# Pairing a minibinder with a strand of an acyl-CoA thioesterase

A tyrosine marked one end of the binding site on this acyl-CoA thioesterase from Gemmatimonadota. It closed a β-strand whose backbone was available for pairing, beside a helix bearing histidine, methionine and leucine. The structures described here, like every gain, loss or lack of effect, came from computation rather than experiment.

Target sequence: MRDDMSLASGAFEPTRLRVRYAETDQMGRAHHMHYLAWFELGRTDLLRAAGVAYSKIEQEGVKLPVSHVEIEYRGPVRYDELVDVYTRVSGVRSRTVTFTYLAVRAETGDELAAGSTRLVCTDDKGKPRRIPPHLIDVLESLKANAHAWPES

Starting binder, 63 residues: MIQRLKIYEPYYDNGKWRRMKIWVEYDTDTGEFKSRAESENGDNDYEEEFLAEAEELFRLFLQ

The two are predicted to dock like this:
């Protein structure tokens, strides 16, 4: 059975990346070290597609630093493999937004890592503030349109 | 502000998959860094190795 959910969800396609040699070197557990960057690509792509790229948000004097990260490493990935990162908005509060992520090996669908990030809206001095209303509207829409991962 | 990282990572120990839990906290105002790792079986060598990697990862992604 073809995975129609991924095609029907075209507005929130996964972020696809190819594992580079430098990301798998002997500096330790290169895979989990790089998932934070890969998750960032995922949420950045999602926001850009929704018309609220980080650069636009920052032009309004708003910052979204990460305050909490949770990562569950599930399996290894090797040089030159393709990774798909699925990203969803899972929570929206007055001053925070939470994203969840699932990284899979593109060829097989094997789950590689799952995680979440909580971002806190701040001013330029790092003081927490309310998320602007127009951004709240976009984030709530993204949350409402989040798709379940297809089951095989 | 306090930034936090939590990692759950599997490791293989004597024929069995186990889970490492790692916590890191960073205070962006003071520069203070706190961290802890807990293995299922108290394997201090794995705990130290995973902890060092987690701290390095978190430093790469702090703002």
């Amino acid at each position: 059975m073809r995975d129609d959910m991924s095609l029907a969800s075209g507005a929130f396609e996964p972020t696809r990346l190819r594992v580079r040699y430098a990301e798998t070197d002997q500096m330790g557990r290169a895979h989990h070290m790089h998932y934070l960057a890969w998750f960032e690509l995922g949420r950045t792509d999602l926001l850009r597609a929704a018309g609220v790229a980080y650069s636009k948000i920052e032009q309004e004097g708003v910052k979204l630093p990460v305050s909490h990260v949770e990562i569950e490493y599930r399996g290894p990935v090797r040089y030159d493999e393709l990774v798909d990162v699925y990203t969803r908005v899972s929570g929206v509060r007055s001053r925070t937004v939470t994203f969840t992520y699932l990284a899979v090996r593109a060829e097989t669908g094997d789950e590689l890592a799952a995680g979440s990030t909580r971002l806190v809206c701040t001013d330029d001095k790092g003081k927490p503030r309310r998320i602007p209303p127009h951004l709240i509207d976009v984030l709530e829409s993204l949350k409402a349109n989040a798709h379940a991962w297809p089951e095989s | 502000m306090i930034q936090r990282l939590k990692i759950y990572e599997p490791y293989y120990d004597n024929g069995k998959w186990r889970r490492m839990k790692i916590w890191v906290e960073y205070d962006t105002d003071t520069g203070e860094f706190k961290s802890r790792a807990e293995s299922e079986n108290g394997d201090n060598d794995y705990e130290e190795e995973f902890l060092a990697e987690a701290e390095e990862l978190f430093r790469l992604f702090l703002q």

The binder's first strand ran alongside the target's, with Arg4, Lys6 and Tyr8 forming backbone hydrogen bonds to target Ser67, Val69, Ile71 and Tyr73. Its helix set Leu57 and Phe61 against the target helix around Met33 and Leu36. Each change below was made in the binder and judged against the working design, the best obtained up to that point.

## Design 1

The changes p.Met20Asn/p.Glu53Met were predicted to leave binding essentially unaltered and were not kept. Position 20, on the second strand, had no lasting contact with the target in either form. In the helix, methionine gave up the hydrogen bond and packing that Glu53 had with target His32, which suggested that these interactions were dispensable.

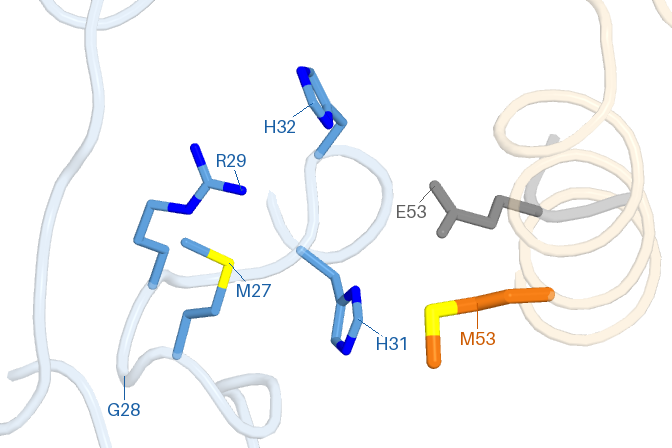
The p.Glu53Met change near target Arg29, His31 and His32, with the old side chain in gray, the new one in orange and target residues in blue. Each close-up shows one of several predicted models, with close polar atoms joined by dashes; the text goes by what most predictions agree on, which may be fewer bonds.

## Design 2

No appreciable shift in affinity was expected from p.Glu56Asp, and the working design stood. Glu56, in the helix, had no steady partner on the target. The shorter aspartate gave a complex that could not be modelled reliably, so this neutral result was uncertain.

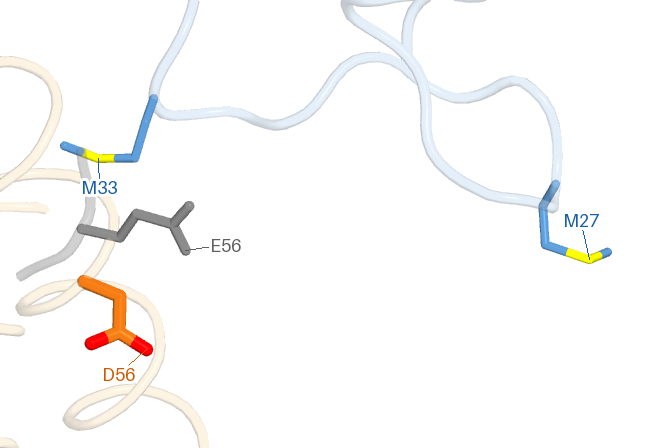
The p.Glu56Asp change near target Met27 and Met33.

## Design 3

Together, p.Gln3His/p.Arg4His were predicted to stabilize the complex, and both were carried forward. At the start of the paired strand, His3 retained the glutamine's hydrogen bond to the backbone of target Val66. His4, like the arginine, paired with target Ser67 and Val69 and lay against His68. These unchanged contacts did not explain the gain.

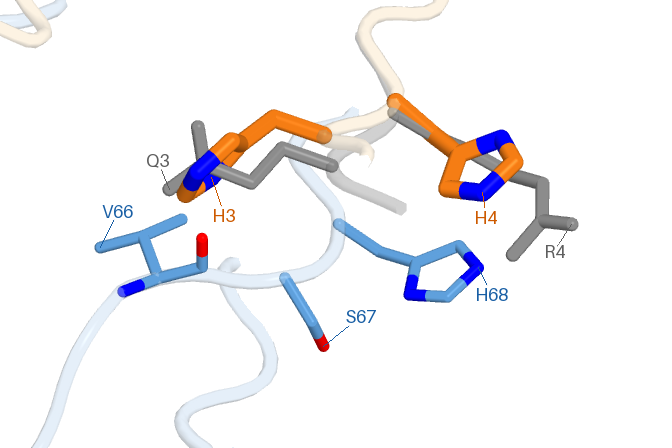
The p.Gln3His/p.Arg4His changes beside target Val66, Ser67 and His68.

## Design 4

The predicted effect of p.Glu9Asp/p.Arg19Tyr was neutral, and neither was adopted. Near the end of the first strand, Asp9 still touched target Tyr73 but lost the glutamate's hydrogen bond and packing with His32. On the second strand, tyrosine removed the salt bridge from Arg19 to target Glu72. New nonpolar contacts from binder Leu5 and Phe58 to target Met33 may have offset these losses.

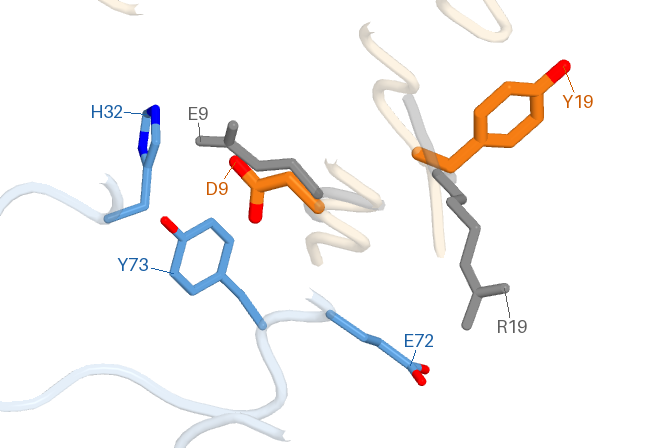
The p.Glu9Asp/p.Arg19Tyr changes with target His32, Glu72 and Tyr73.

## Design 5

The combination p.Tyr8Ile/p.Leu57Thr was expected to enhance affinity and became the working design. Ile8 preserved the backbone bonds to target Ile71 and Tyr73 and the packing against Glu72, although it no longer reached Glu70. Thr57 met target Met33 as the leucine had. Isoleucine is β-branched and favors extended conformations, so it may have steadied the paired strand, but the two contributions could not be separated.

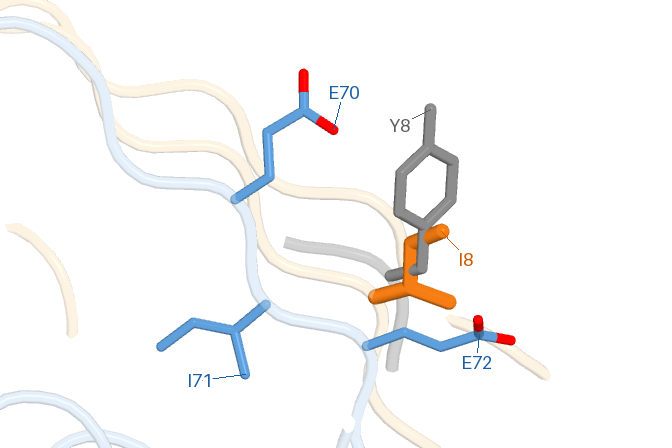
The p.Tyr8Ile change opposite target Glu70, Ile71 and Glu72.

## Design 6

On its own, p.Glu9Thr was predicted to boost binding, and it was retained. Glu9 had hydrogen-bonded to target His32 and rested against it, whereas threonine only grazed His32 and Tyr73. Binder Leu60 also came into contact with target Met33. A small, uncharged residue suited to a strand was perhaps easier to accommodate here than a carboxylate, which is costly to withdraw from water.

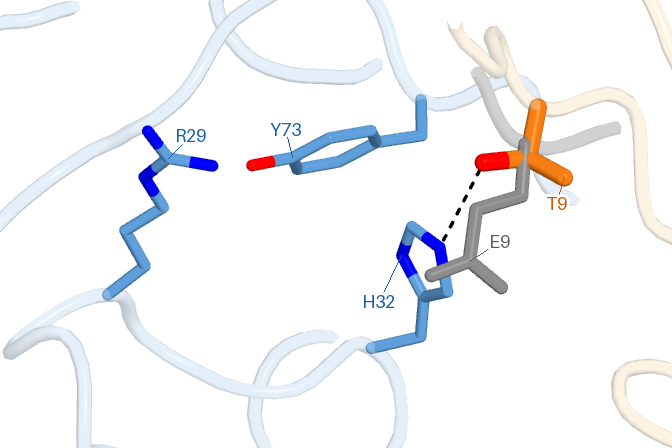
The p.Glu9Thr change near target Arg29, His32 and Tyr73.

## Design 7

With p.His3Gln/p.Thr9Ile, the complex was predicted to be destabilized, so the working design was kept. Gln3 maintained the hydrogen bond to the target Val66 backbone, and Ile9 pressed more fully on His32 than threonine had. Binder Phe61 gained target Ala37, but Met1 lost target Val120 and Leu60 lost target Met33. The larger residue at position 9 may have shifted the binder, although the return to glutamine could also have been responsible.

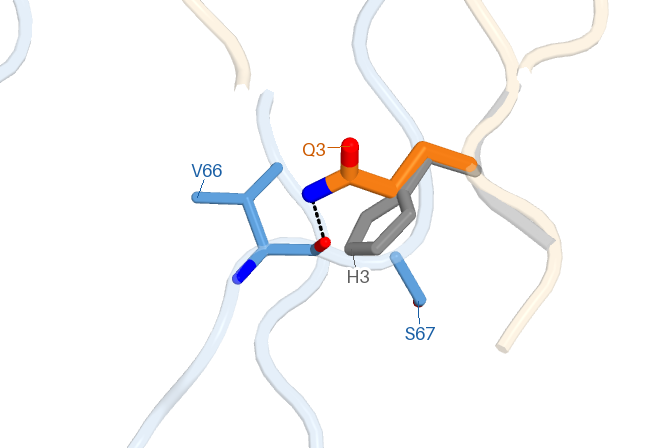
The p.His3Gln change beside target Val66 and Ser67.

## Design 8

The changes p.Thr9Ser/p.Glu53Ala left predicted binding about the same and were set aside. Serine brushed target His32 and Tyr73 much as threonine did, consistent with a small hydroxyl-bearing residue being sufficient. Glu53 had no persistent target contact in this working design, and neither did alanine.

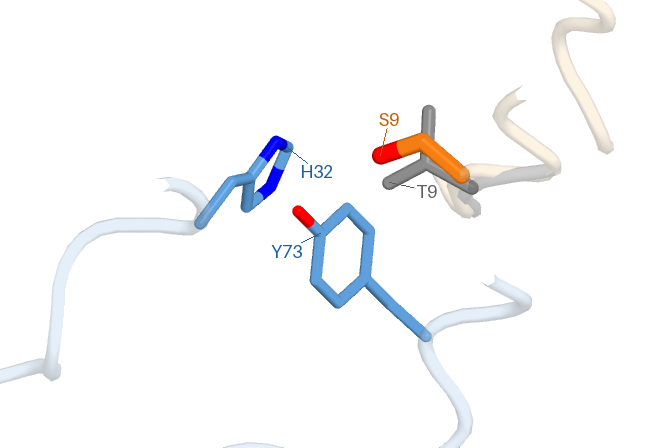
The p.Thr9Ser change near target His32 and Tyr73.

## Design 9

The single change p.Leu5Ala was expected to reduce affinity and was discarded. Leu5 projected from the paired strand onto target Val69, which alanine's methyl group scarcely reached. The likely cost was lost hydrophobic burial, suggesting that backbone pairing needed the support of side-chain packing here.

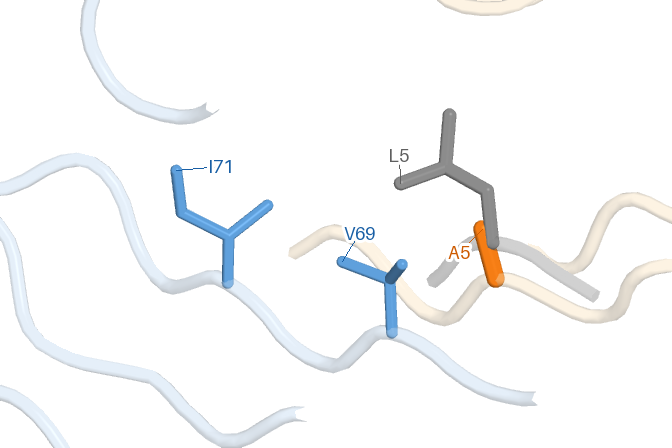
The p.Leu5Ala change facing target Val69 and Ile71.

## Design 10

The pair p.Met1Leu/p.Thr9Phe was predicted to diminish binding severely and was not carried forward. The flexible N-terminal Met1 had lain against target Pro65, Ser67 and Val120, and the branched leucine held none of these contacts. Phe9 replaced threonine's light touch on target His32 and Tyr73 with fuller packing. Loss of the terminal anchor, crowding by the aromatic ring, or both could have caused the decline.

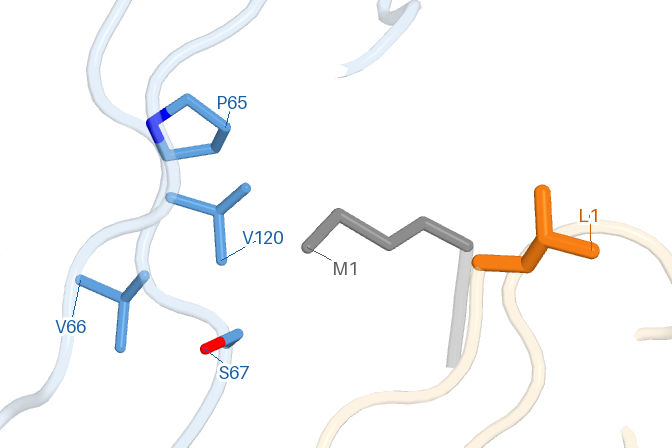
The p.Met1Leu change near target Pro65, Val66, Ser67 and Val120.

## Design 11

Affinity was expected to hold roughly steady with p.Glu53Thr/p.Thr57Met, and the working design remained in place. Position 53 made no stable target contact before or after. The longer Met57 kept the threonine's contact with target Met33 and extended to His32, but the extra reach brought no evident benefit.

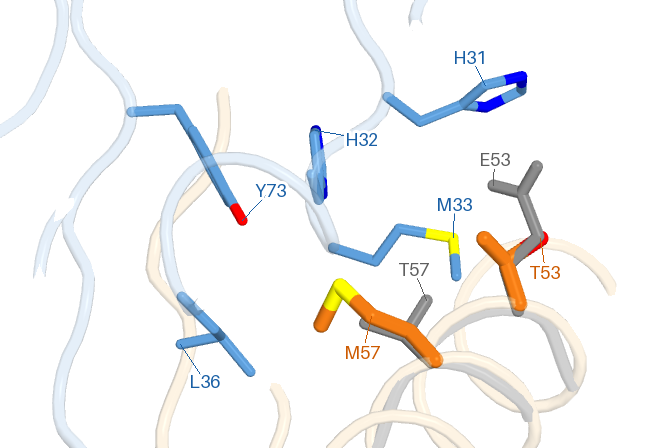
The p.Glu53Thr/p.Thr57Met changes near target His31, His32, Met33 and Leu36.

## Design 12

By itself, p.Phe61Arg was predicted to destabilize the complex greatly, and phenylalanine was retained. Near the end of the binder helix, Phe61 had rested on target Leu36. Arginine touched Leu36 and Ala37 but formed no salt bridge with nearby Glu40. Neighboring contacts also shifted: binder Ile7 moved from target Ile71 to Met33, Phe58 reached target Leu36, and Leu60 lost target Met33. A charged group was probably a poor substitute for an aromatic ring on this nonpolar patch.

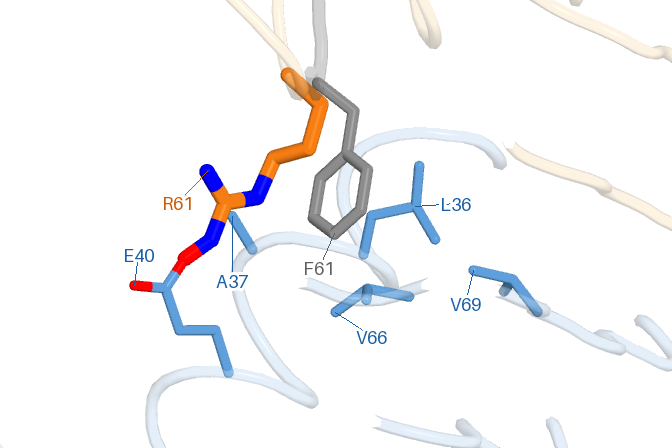
The p.Phe61Arg change among target Leu36, Ala37, Glu40, Val66 and Val69.

## Design 13

The changes p.Thr57Ala/p.Gln63Asn were predicted to neither stabilize nor destabilize the complex appreciably, and were not adopted. Alanine was large enough to preserve the threonine's contact with target Met33, while the C-terminal residue stayed free of the target in both forms. Binder Ile7 lost target Ile71 and Leu60 lost target Met33, without apparent cost.

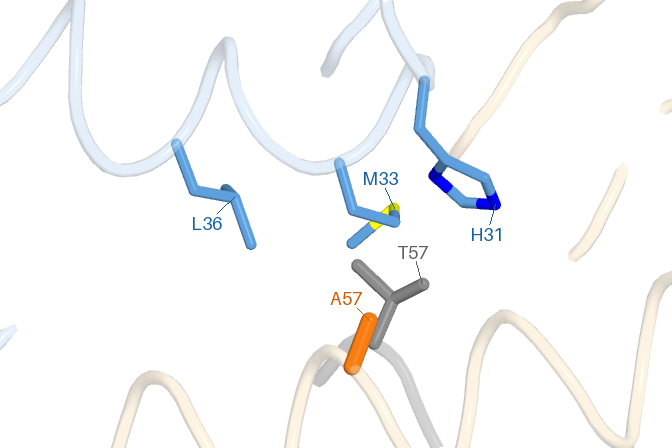
The p.Thr57Ala change near target His31, Met33 and Leu36.

## Design 14

The change p.Tyr46Lys was predicted to boost binding and joined the working design. Neither residue at this helix position engaged the target, and the only contact to change was that of binder Leu60 with target Met33, which disappeared. The contacts therefore offered no explanation, though an effect on the binder's own helix or overall charge was possible.

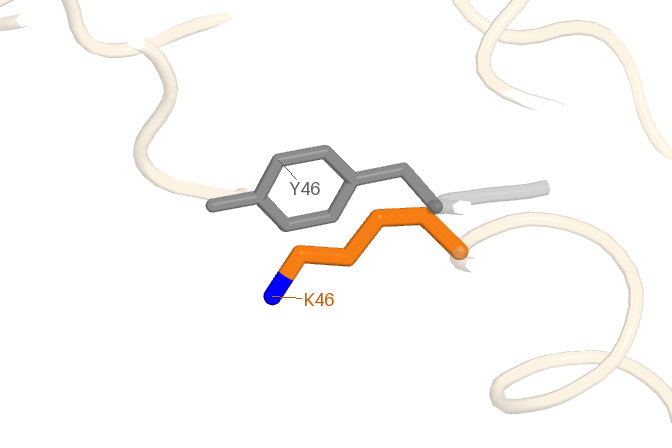
The p.Tyr46Lys change, with no target residue near enough to be drawn.

## Design 15

The combination p.Leu5Tyr/p.Phe58Arg was expected to reduce affinity sharply and was dropped. Strand residue Leu5 had packed against target Val69, and helix residue Phe58 had lightly touched it. No dependable binding arrangement emerged for the variant, so its contacts were unknown. A bulky phenol and a positive charge may have been incompatible with this hydrophobic junction, but neither was tested alone.

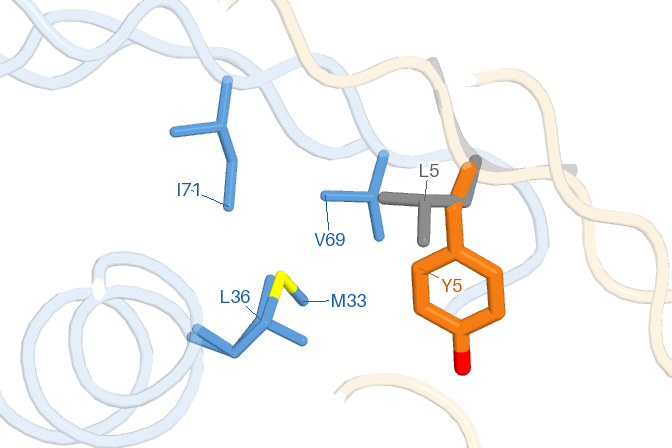
The p.Leu5Tyr change near target Met33, Leu36, Val69 and Ile71.

## Design 16

Stabilization of the complex was predicted for p.Ile7Val/p.Leu51Ile, and both changes were kept. In the paired strand, Ile7 had touched target His32, Met33 and Ile71. The smaller valine held Ile71 and added Tyr73 while leaving the target helix, where binder Leu60 regained Met33. Position 51, in the binder helix, had no steady target contact either way. Valine may have fitted the strand more snugly, although an indirect contribution from Ile51 could not be excluded.

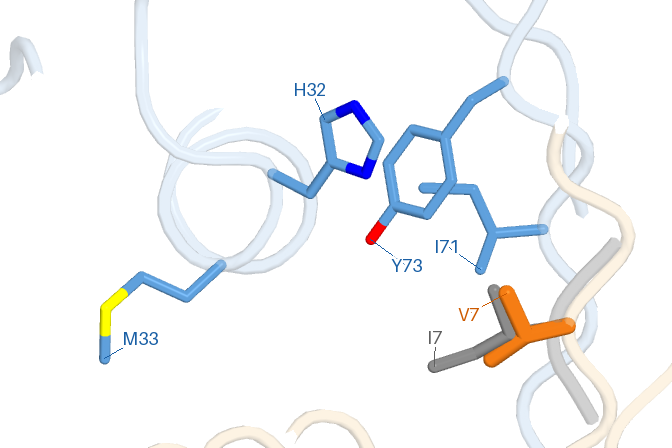
The p.Ile7Val change among target His32, Met33, Ile71 and Tyr73.

## Design 17

The changes p.His3Gln/p.Leu62Met were predicted to diminish binding and were not retained. Gln3 again kept the bond to the target Val66 backbone. At the helix end, Met62 packed against target Val66 and Val69, where leucine had only skimmed Val66. However, binder Met1 lost target Ser67 and Val120, and Phe58 lost target Val69. As in design 7, restoring glutamine coincided with a looser N-terminus, which hinted at a role for His3 without isolating it.

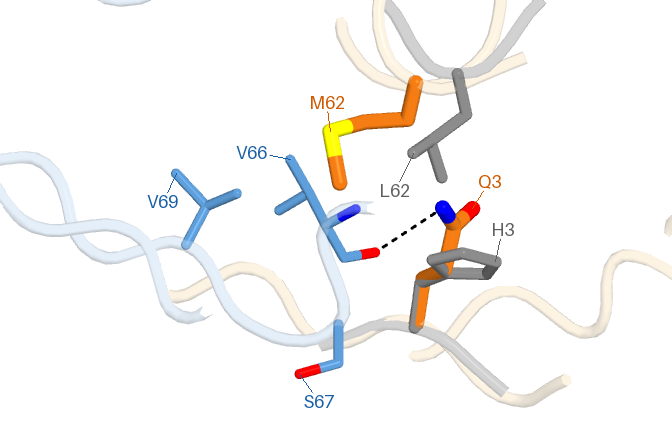
The p.His3Gln/p.Leu62Met changes near target Val66, Ser67 and Val69.

## Design 18

Little difference in affinity was expected from p.Glu25Thr/p.Thr57Ala, and the working design was unchanged. Position 25, on the second strand, made no sustained target contact with either side chain. Ala57 once more matched the threonine's contact with target Met33.

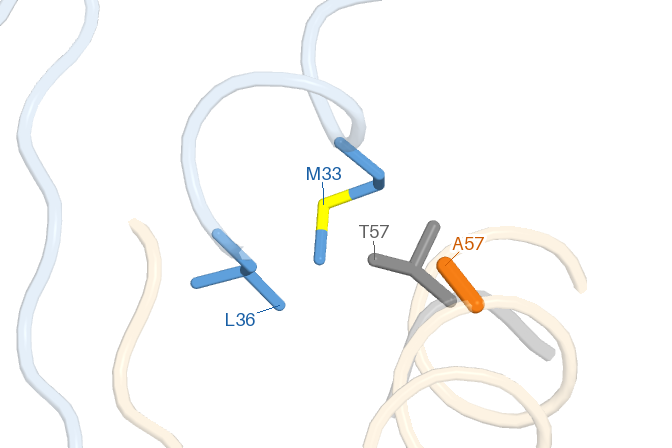
The p.Thr57Ala change beside target Met33 and Leu36.

## The final design and what the target favored

Design 16 was the best overall, with a confidently modelled interface and far stronger predicted binding than the starting binder. It carried p.Gln3His/p.Arg4His/p.Ile7Val/p.Tyr8Ile/p.Glu9Thr/p.Tyr46Lys/p.Leu51Ile/p.Leu57Thr.

Final sequence: MIHHLKVITPYYDNGKWRRMKIWVEYDTDTGEFKSRAESENGDNDKEEEFIAEAEETFRLFLQ

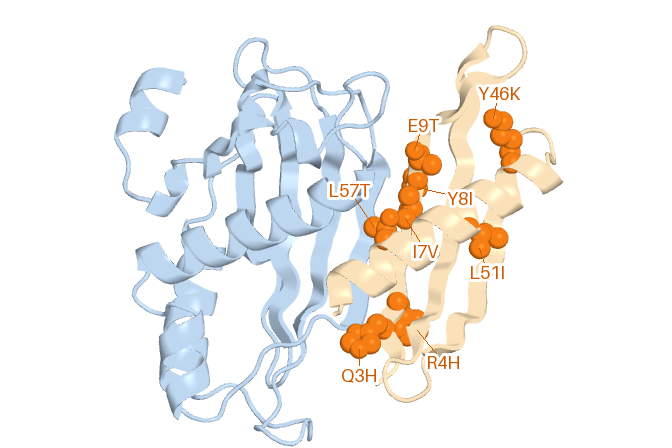
The whole final complex, with the target in pale blue, the binder in pale orange and side chains differing from the start as orange spheres.

The predictions favored a binder that extended the target's sheet, with positions 4, 6 and 8 pairing along the backbone from target Ser67 to Tyr73. Moderately sized aliphatic residues suited this strand: Leu5 against target Val69, Val7 against Ile71 and Tyr73, and Ile8 beside Glu72. Position 9 did best with a small, uncharged threonine or serine. At the N-terminus, the favored design had Met1 on target Pro65, Ser67 and Val120, followed by histidines at positions 3 and 4, although these were never varied singly. Binder Lys6 and Arg19 formed salt bridges with target Glu70 and Glu72, but neither bridge was shown to be essential.

On the binder helix, the predictions favored Phe61 against target Leu36 and Val66, accompanied by Phe58 on Val69 and Leu60 on Met33. Positions 53 and 57 tolerated varied side chains, and lysine was preferred to tyrosine at position 46, away from the interface. The clearest things to avoid were shrinking Leu5 to alanine and placing arginine at position 61. Paired changes also cautioned against replacing Met1 or His3, putting large hydrophobic residues at position 9, and bringing bulk or charge to the surface around target Val69.